A binder for this site on the PTS system lactose-specific EIIA component from Bacillota has to cover a helical surface of mixed chemistry, where methionine, phenylalanine and small nonpolar residues lie beside acidic side chains that need water or a polar partner.

Target sequence: MTKDEITMLGFEIVAYAGEARSKLIEALEAAKKGDYDKAETLCQSANQSILEAHKAQTSLLQEEATGSDIAFSVTLMHGQDHLMTTLLLQDMMKHLIELYKRG

Starting minibinder, 76 residues: NPVASAFRVLIRALRLFIKIVRRSGKSALYVLIEGRPISRAYLEALKAKVSGDEEEQELLEEAKELFEELVELGNQ

Here is the predicted structure of the unmutated complex.
């Protein structure tokens, strides 16, 4: 896999992780207003965006597993950071929405 | 041509960012927050490497147009 191809995977992860995070933040705003159905719909939509980001990550893991050298790309590293923080937020969503339901 | 190849990556990335922002609107805020600075950094770096080659200059103009479109979407 070339450095340009790895960099494109990084851009894809930034895009889809960014979309997922946007939807998760919007879901929290909906929950804050008491619209829990909208919050759930946005969380489900964010899950689809996260799946797209994972496809790019899976492609890289498959390339590495076949013994290919993986060139370093700052864009890929940046994308991985955004995906990991978005996954953390996704894991927390149920707890955060429950807090809004109590208050 | 490495410069042309890198421009093609940037163009594909810009098209993806624009596509997501247009389809997701308000639910694409973080695509804009993150996509614009990284795209700008790449565009400026590649612009500094453009030679007199016609393909490189055509790709530069396409990337500039797409970046301007992404900026305009962020201003809505």

All structures here were computed, and every outcome is a prediction drawn from a modelled interface, not a measurement. The binder met the target through its first two helices and the loop between them. Each mutant was made from the working design, the best one so far, and compared with it. Residues are the binder's unless marked as the target's.

The first mutant, P37R+E58R, changed two residues with no lasting target contact. Predicted affinity held about level, and the starting design stayed. Arg37 formed a hydrogen bond to target His78, while Arg58 remained uninvolved. The new bond may only have repaid the cost of displacing water.

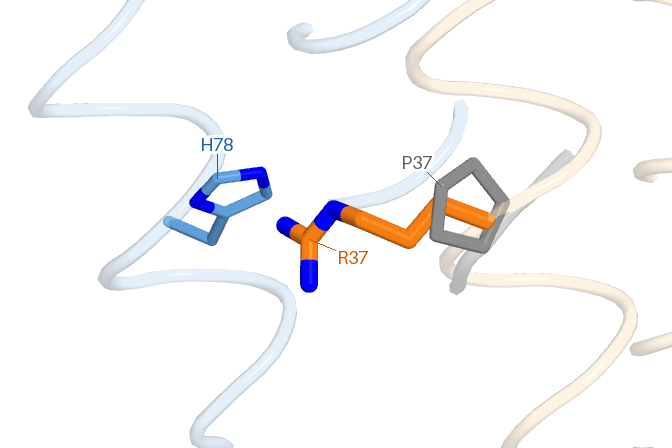
P37R beside target His78, with the old side chain gray, the new one orange and the target's residues blue. Throughout, dashed lines are the polar contacts of just the one model drawn; the text counts only contacts that most of the models share.

F17W+R23Q altered Phe17, which rested against target Phe11, Val14 and Ala15, and Arg23, which formed a salt bridge with target Glu19. Predicted affinity fell sharply. The binder could not be placed reliably, so crowding by tryptophan and loss of the charge pair are only possible causes.

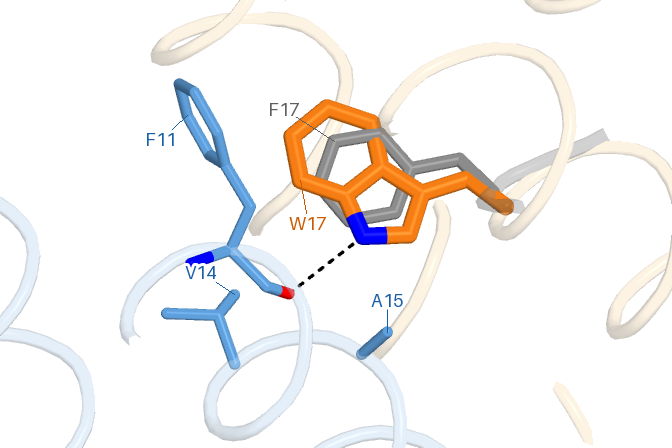
F17W with target Phe11, Val14 and Ala15.

In S24N+I38L, the outgoing serine hydrogen-bonded to target Glu19, and the isoleucine touched target Phe11 and Thr75. The pair was predicted to boost binding and became the working design. Asn24 kept the bond and also packed against that glutamate, while Leu38 additionally reached target Val14. Either closer fit could have helped.

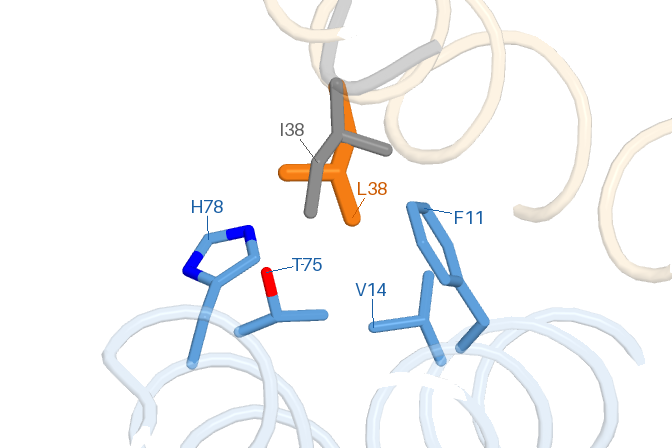
I38L among target Phe11, Val14, Thr75 and His78.

L16Y+E34N replaced a leucine lying across target Glu12, Ala15 and Tyr16, and a glutamate hydrogen-bonded to target His82. Predicted affinity fell. The new tyrosine added a hydrogen bond to target Tyr16, but Asn34 merely touched the histidine, and Ile20 lost target Ala15 and Tyr16. These losses apparently outweighed the gain.

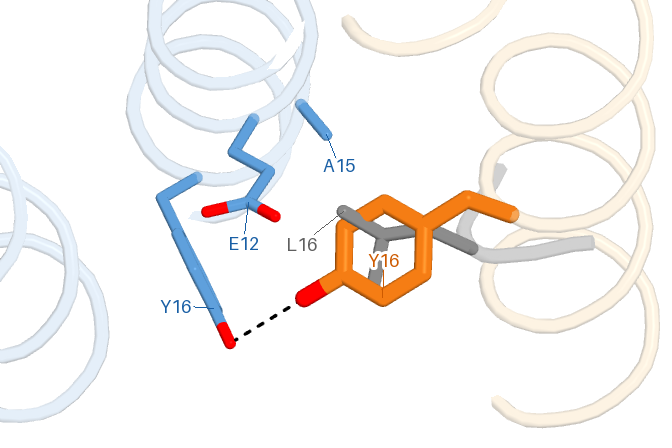
The binder's L16Y near target Glu12, Ala15 and Tyr16.

Next came A13F+I20R. Ala13 sat against target Met8 and Phe11, and Ile20 against target Ala15, Tyr16 and Glu19. The edits were predicted to diminish binding greatly. No trustworthy complex emerged, though a ring in an alanine's space or a charge on a partly nonpolar patch could each be disruptive.

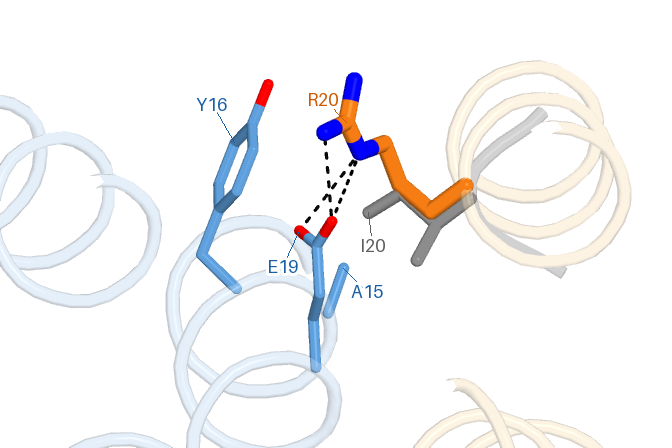
I20R with target Ala15, Tyr16 and Glu19.

R12E+Y42L changed an arginine leaning on target Met8 and a tyrosine covering target Thr7 and Phe11. A fall in predicted affinity followed. Glu12 still touched the methionine, but Leu42 reached only the phenylalanine, and Leu38 lost target Val14. Thinner packing may have hurt, as may negative charge near an acidic surface.

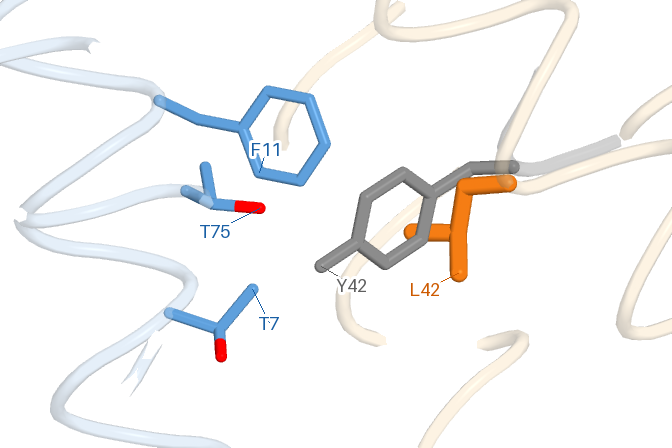
Y42L beside target Thr7, Phe11 and Thr75.

A6R+F7L involved Ala6, which grazed target Asp4, and Phe7, which had no stable target partner. Predicted affinity rose, and both edits were carried forward. Arg6 also only grazed the aspartate and Leu7 stayed off the interface, so the contacts did not explain the gain. Longer-range charge attraction is one possibility.

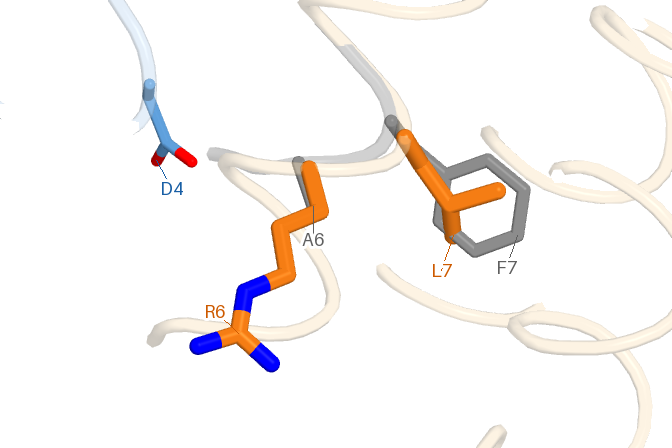
A6R+F7L with target Asp4.

A41I+Y42N exchanged an alanine outside the interface and the tyrosine on target Thr7 and Phe11. Predicted affinity fell steeply. Neither new residue held a target contact. Pro37 now met target Phe11 and Val14, but hydrogen bonds to target Ser22 and Glu26 vanished, as did packing on target Gly18. The binder may have shifted without the tyrosine's support.

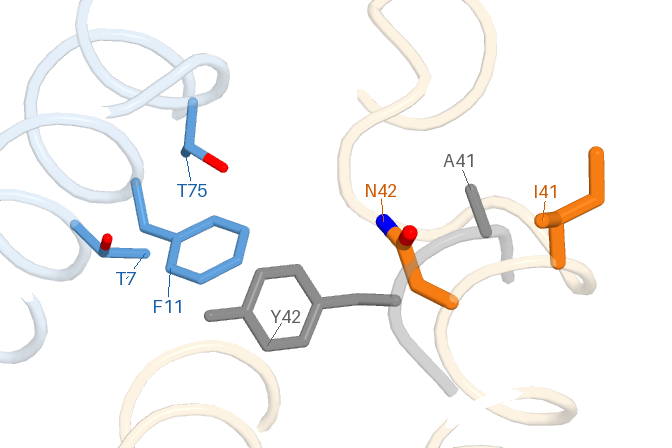
A41I+Y42N near target Thr7, Phe11 and Thr75.

L29K+A41I paired the same alanine edit with a change to Leu29, whose backbone hydrogen-bonded to target Ser22. This mutant was predicted to boost binding and became the working design. Lys29 kept the backbone bond and Ile41 made no regular target contact, leaving the gain unexplained. Ile41 was evidently tolerable here, which points toward Y42N in the previous loss.

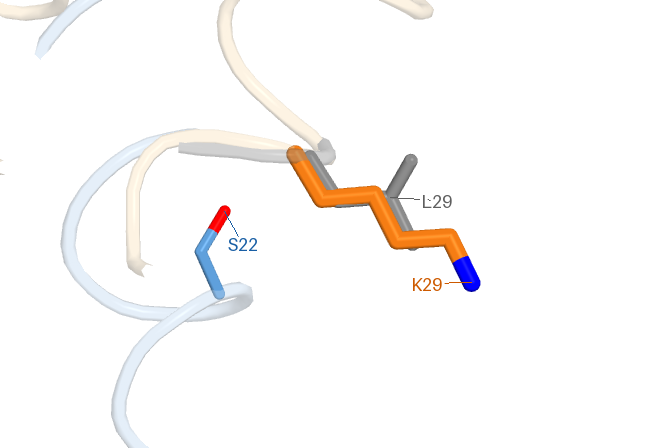
L29K beside target Ser22.

R6A+L38I restored two starting residues. By now Arg6 formed a salt bridge with target Asp4, and Leu38 lay against target Phe11 and Val14. Predicted affinity fell. Ala6 lost the bridge, and Ile38 traded target Val14 for target His78. Both replaced residues may have been useful, but their shares could not be separated.

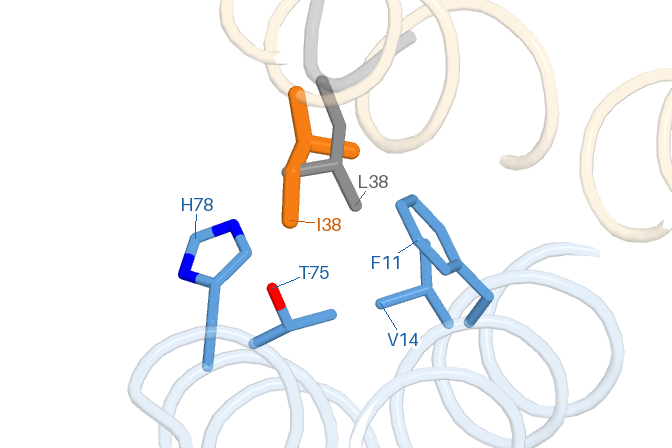
L38I among target Phe11, Val14, Thr75 and His78.

A13L+K29N changed the alanine facing target Met8 and Phe11 and the lysine whose backbone bonded to target Ser22. It was predicted to diminish binding severely, and the binder's position became uncertain. Since asparagine can offer the same backbone bond, crowding at position 13 seems the likelier cause.

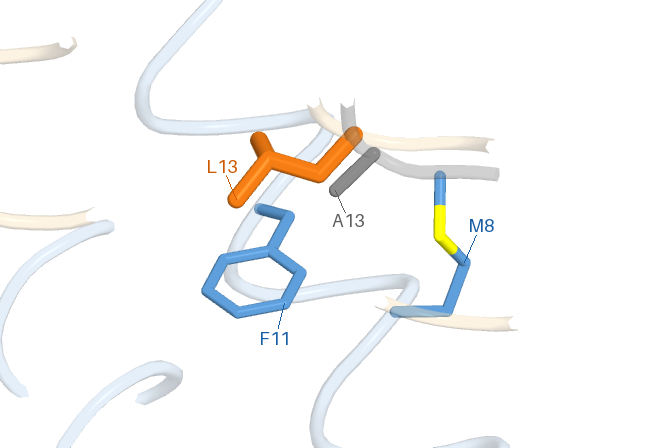
A13L with target Met8 and Phe11.

S27N+L38Y replaced the loop serine hydrogen-bonded to target Glu26 and the leucine on target Phe11 and Val14. Predicted affinity fell a long way. Asn27 kept its bond and added a backbone bond to target Ser22, while Tyr38 bonded to target Thr75 but left the valine. Lys29 lost its bond to target Ser22, and Tyr42 one to target Thr75. The large ring may have displaced the second helix.

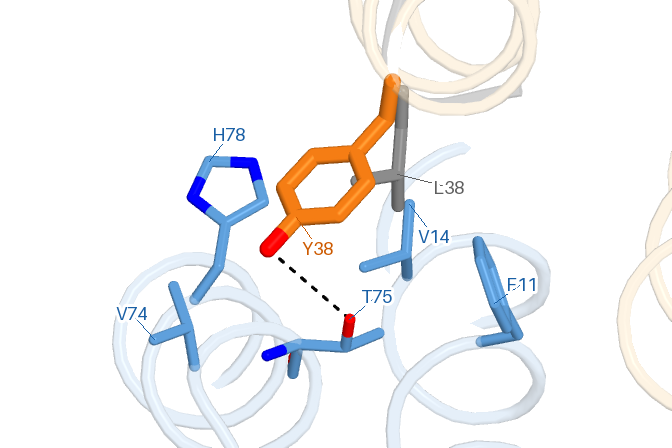
L38Y among target Phe11, Val14, Thr75 and His78.

F17M+Y30W edited two aromatics: Phe17, on target Phe11, Val14 and Ala15, and Tyr30, on target Gly18, Arg21, Ser22 and Ile25. Together the edits were predicted to diminish binding. Met17 only brushed the surface, and Trp30 lost target Ile25, suggesting that the original rings fitted more closely.

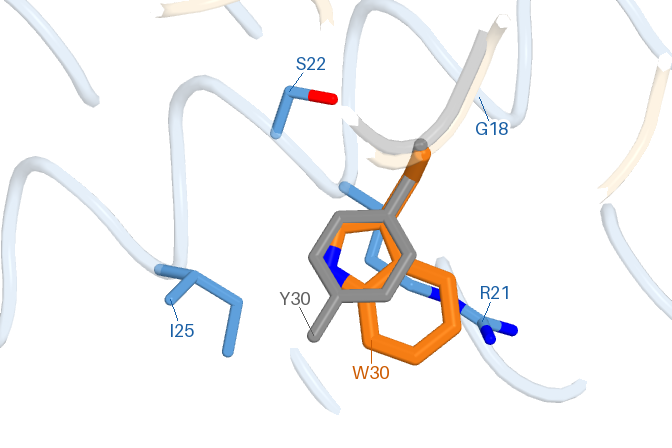
Y30W with target Gly18, Arg21, Ser22 and Ile25.

S27N+L38F returned to the serine bonded to target Glu26 and the leucine touching target Phe11 and Val14. The fall in predicted affinity was large. Asn27 held its bond, but Phe38 left the valine for target Thr75 and His78, and Lys29 and Tyr42 lost the same bonds as before. Ring bulk therefore looks more suspect than tyrosine's hydroxyl, although both mutants also carried S27N.

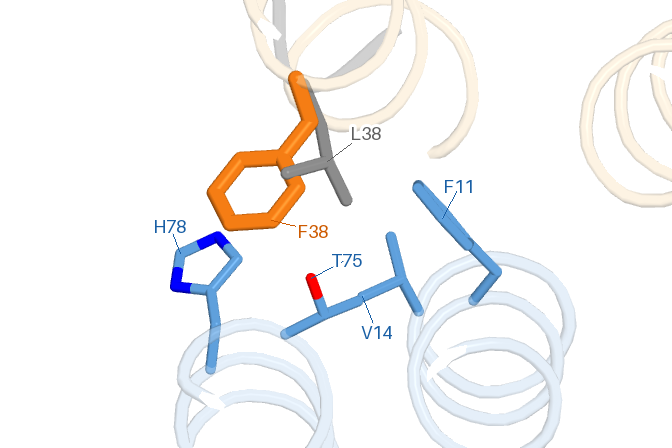
L38F among target Phe11, Val14, Thr75 and His78.

In A13Y+Y30M, the alanine had touched target Met8 and Phe11, and the tyrosine target Gly18, Arg21, Ser22 and Ile25. Predicted affinity fell heavily. Tyr13 lost the methionine, and Met30 the glycine and arginine. Phe17 also parted from target Phe11, and Lys29 lost its backbone bond. Bulk at position 13 may have wedged the surfaces apart while Met30 covered less.

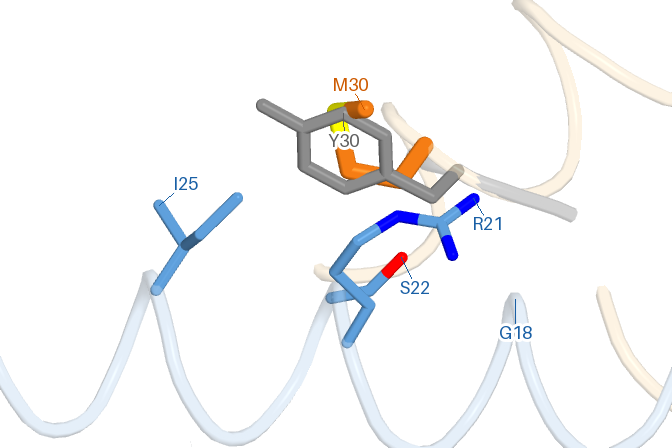
Y30M with target Gly18, Arg21, Ser22 and Ile25.

N24K+K26M swapped the asparagine bonded to target Glu19 and a loop lysine with no persistent target contact. The mutant was predicted to diminish binding. Lys24 did not engage the glutamate, and Met26 only skimmed target Glu26. New interactions elsewhere, including a salt bridge from Glu34 to target Arg21, did not compensate. At position 24, suitable length probably mattered more than opposite charge.

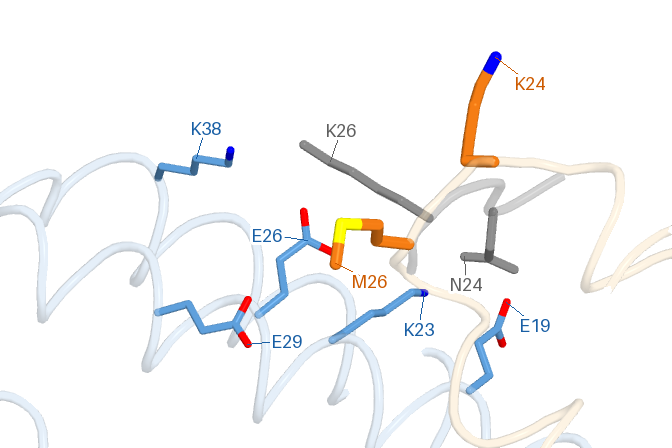
N24K+K26M near target Glu19, Lys23 and Glu26.

R6Q+A13D altered the arginine paired with target Asp4 and the alanine against target Met8 and Phe11. Predicted affinity fell drastically. There was no dependable structure to inspect, but burying a carboxylate against nonpolar groups while removing a salt bridge would plausibly be costly.

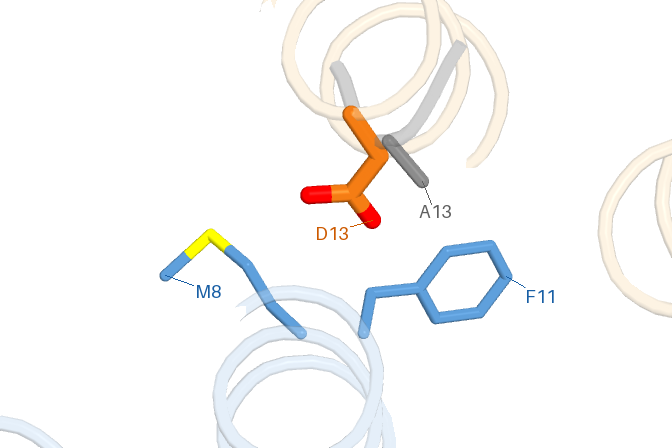
A13D with target Met8 and Phe11.

V31T+L38T put threonine in place of Val31, on target Gly18 and Glu19, and Leu38, on target Phe11 and Val14. This was predicted to diminish binding greatly. Thr31 hydrogen-bonded to the target backbone at Ala15 and Glu19, while Thr38 retained only target Phe11. Polar bonds seemingly made a poor substitute for nonpolar packing.

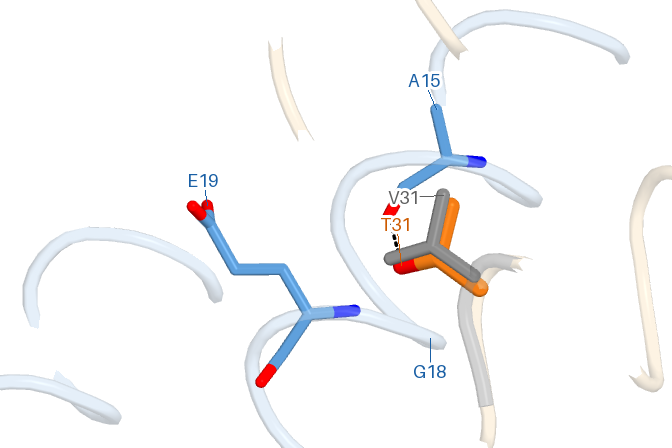
V31T beside target Ala15, Gly18 and Glu19.

S5N+R12L changed a serine hydrogen-bonded to target Asp4 and the arginine on target Met8. Predicted affinity fell. Leu12 preserved the packing and Glu34 gained a salt bridge to target Arg21, but Asn5 scarcely reached the aspartate. The lost bond or the lost positive charge could be responsible.

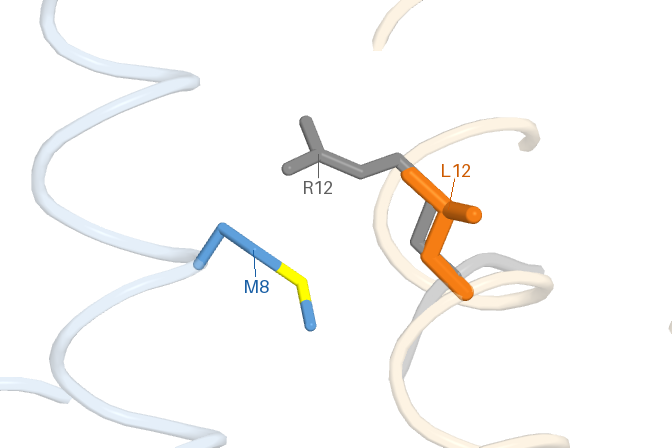
R12L beside target Met8.

The best design overall was the one reached with L29K+A41I. It carried A6R+F7L+S24N+L29K+I38L+A41I, its interface was modelled with confidence, and its predicted affinity had risen far above that of the start.

Final sequence: NPVASRLRVLIRALRLFIKIVRRNGKSAKYVLIEGRPLSRIYLEALKAKVSGDEEEQELLEEAKELFEELVELGNQ

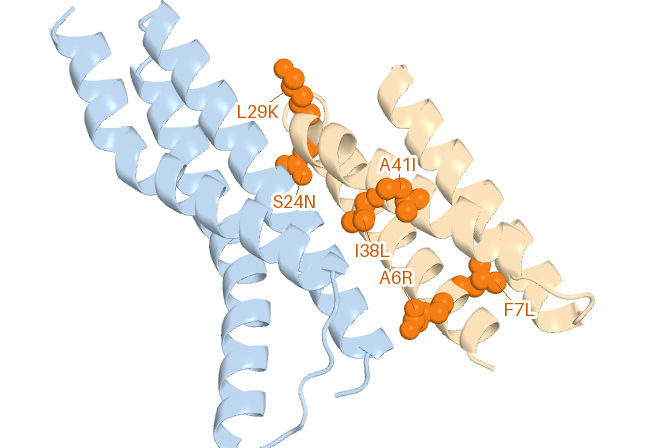
The final complex, with the target pale blue, the binder pale orange and side chains that differ from the start as orange spheres.

The predictions favored a closely fitted nonpolar core over target Met8, Phe11, Val14 and Ala15. It drew on a small Ala13, aliphatic Val9, Leu16, Ile20 and Leu38, and aromatic Phe17 and Tyr42, with Tyr30 and Val31 covering target Gly18 farther along. Around this core they favored polar partners of suitable reach: Ser5 and Arg6 for target Asp4, Arg23 and Asn24 for target Glu19, Ser27 for target Glu26, Glu34 for target His82, and backbone bonds from positions 29 and 30 to target Ser22.

Because edits came in pairs, the preferences at single positions remain inferences. The predictions argued against bulk or charge at position 13, rings or threonine at 38, losing the ring at 42, and giving up established packing for extra hydrogen bonds.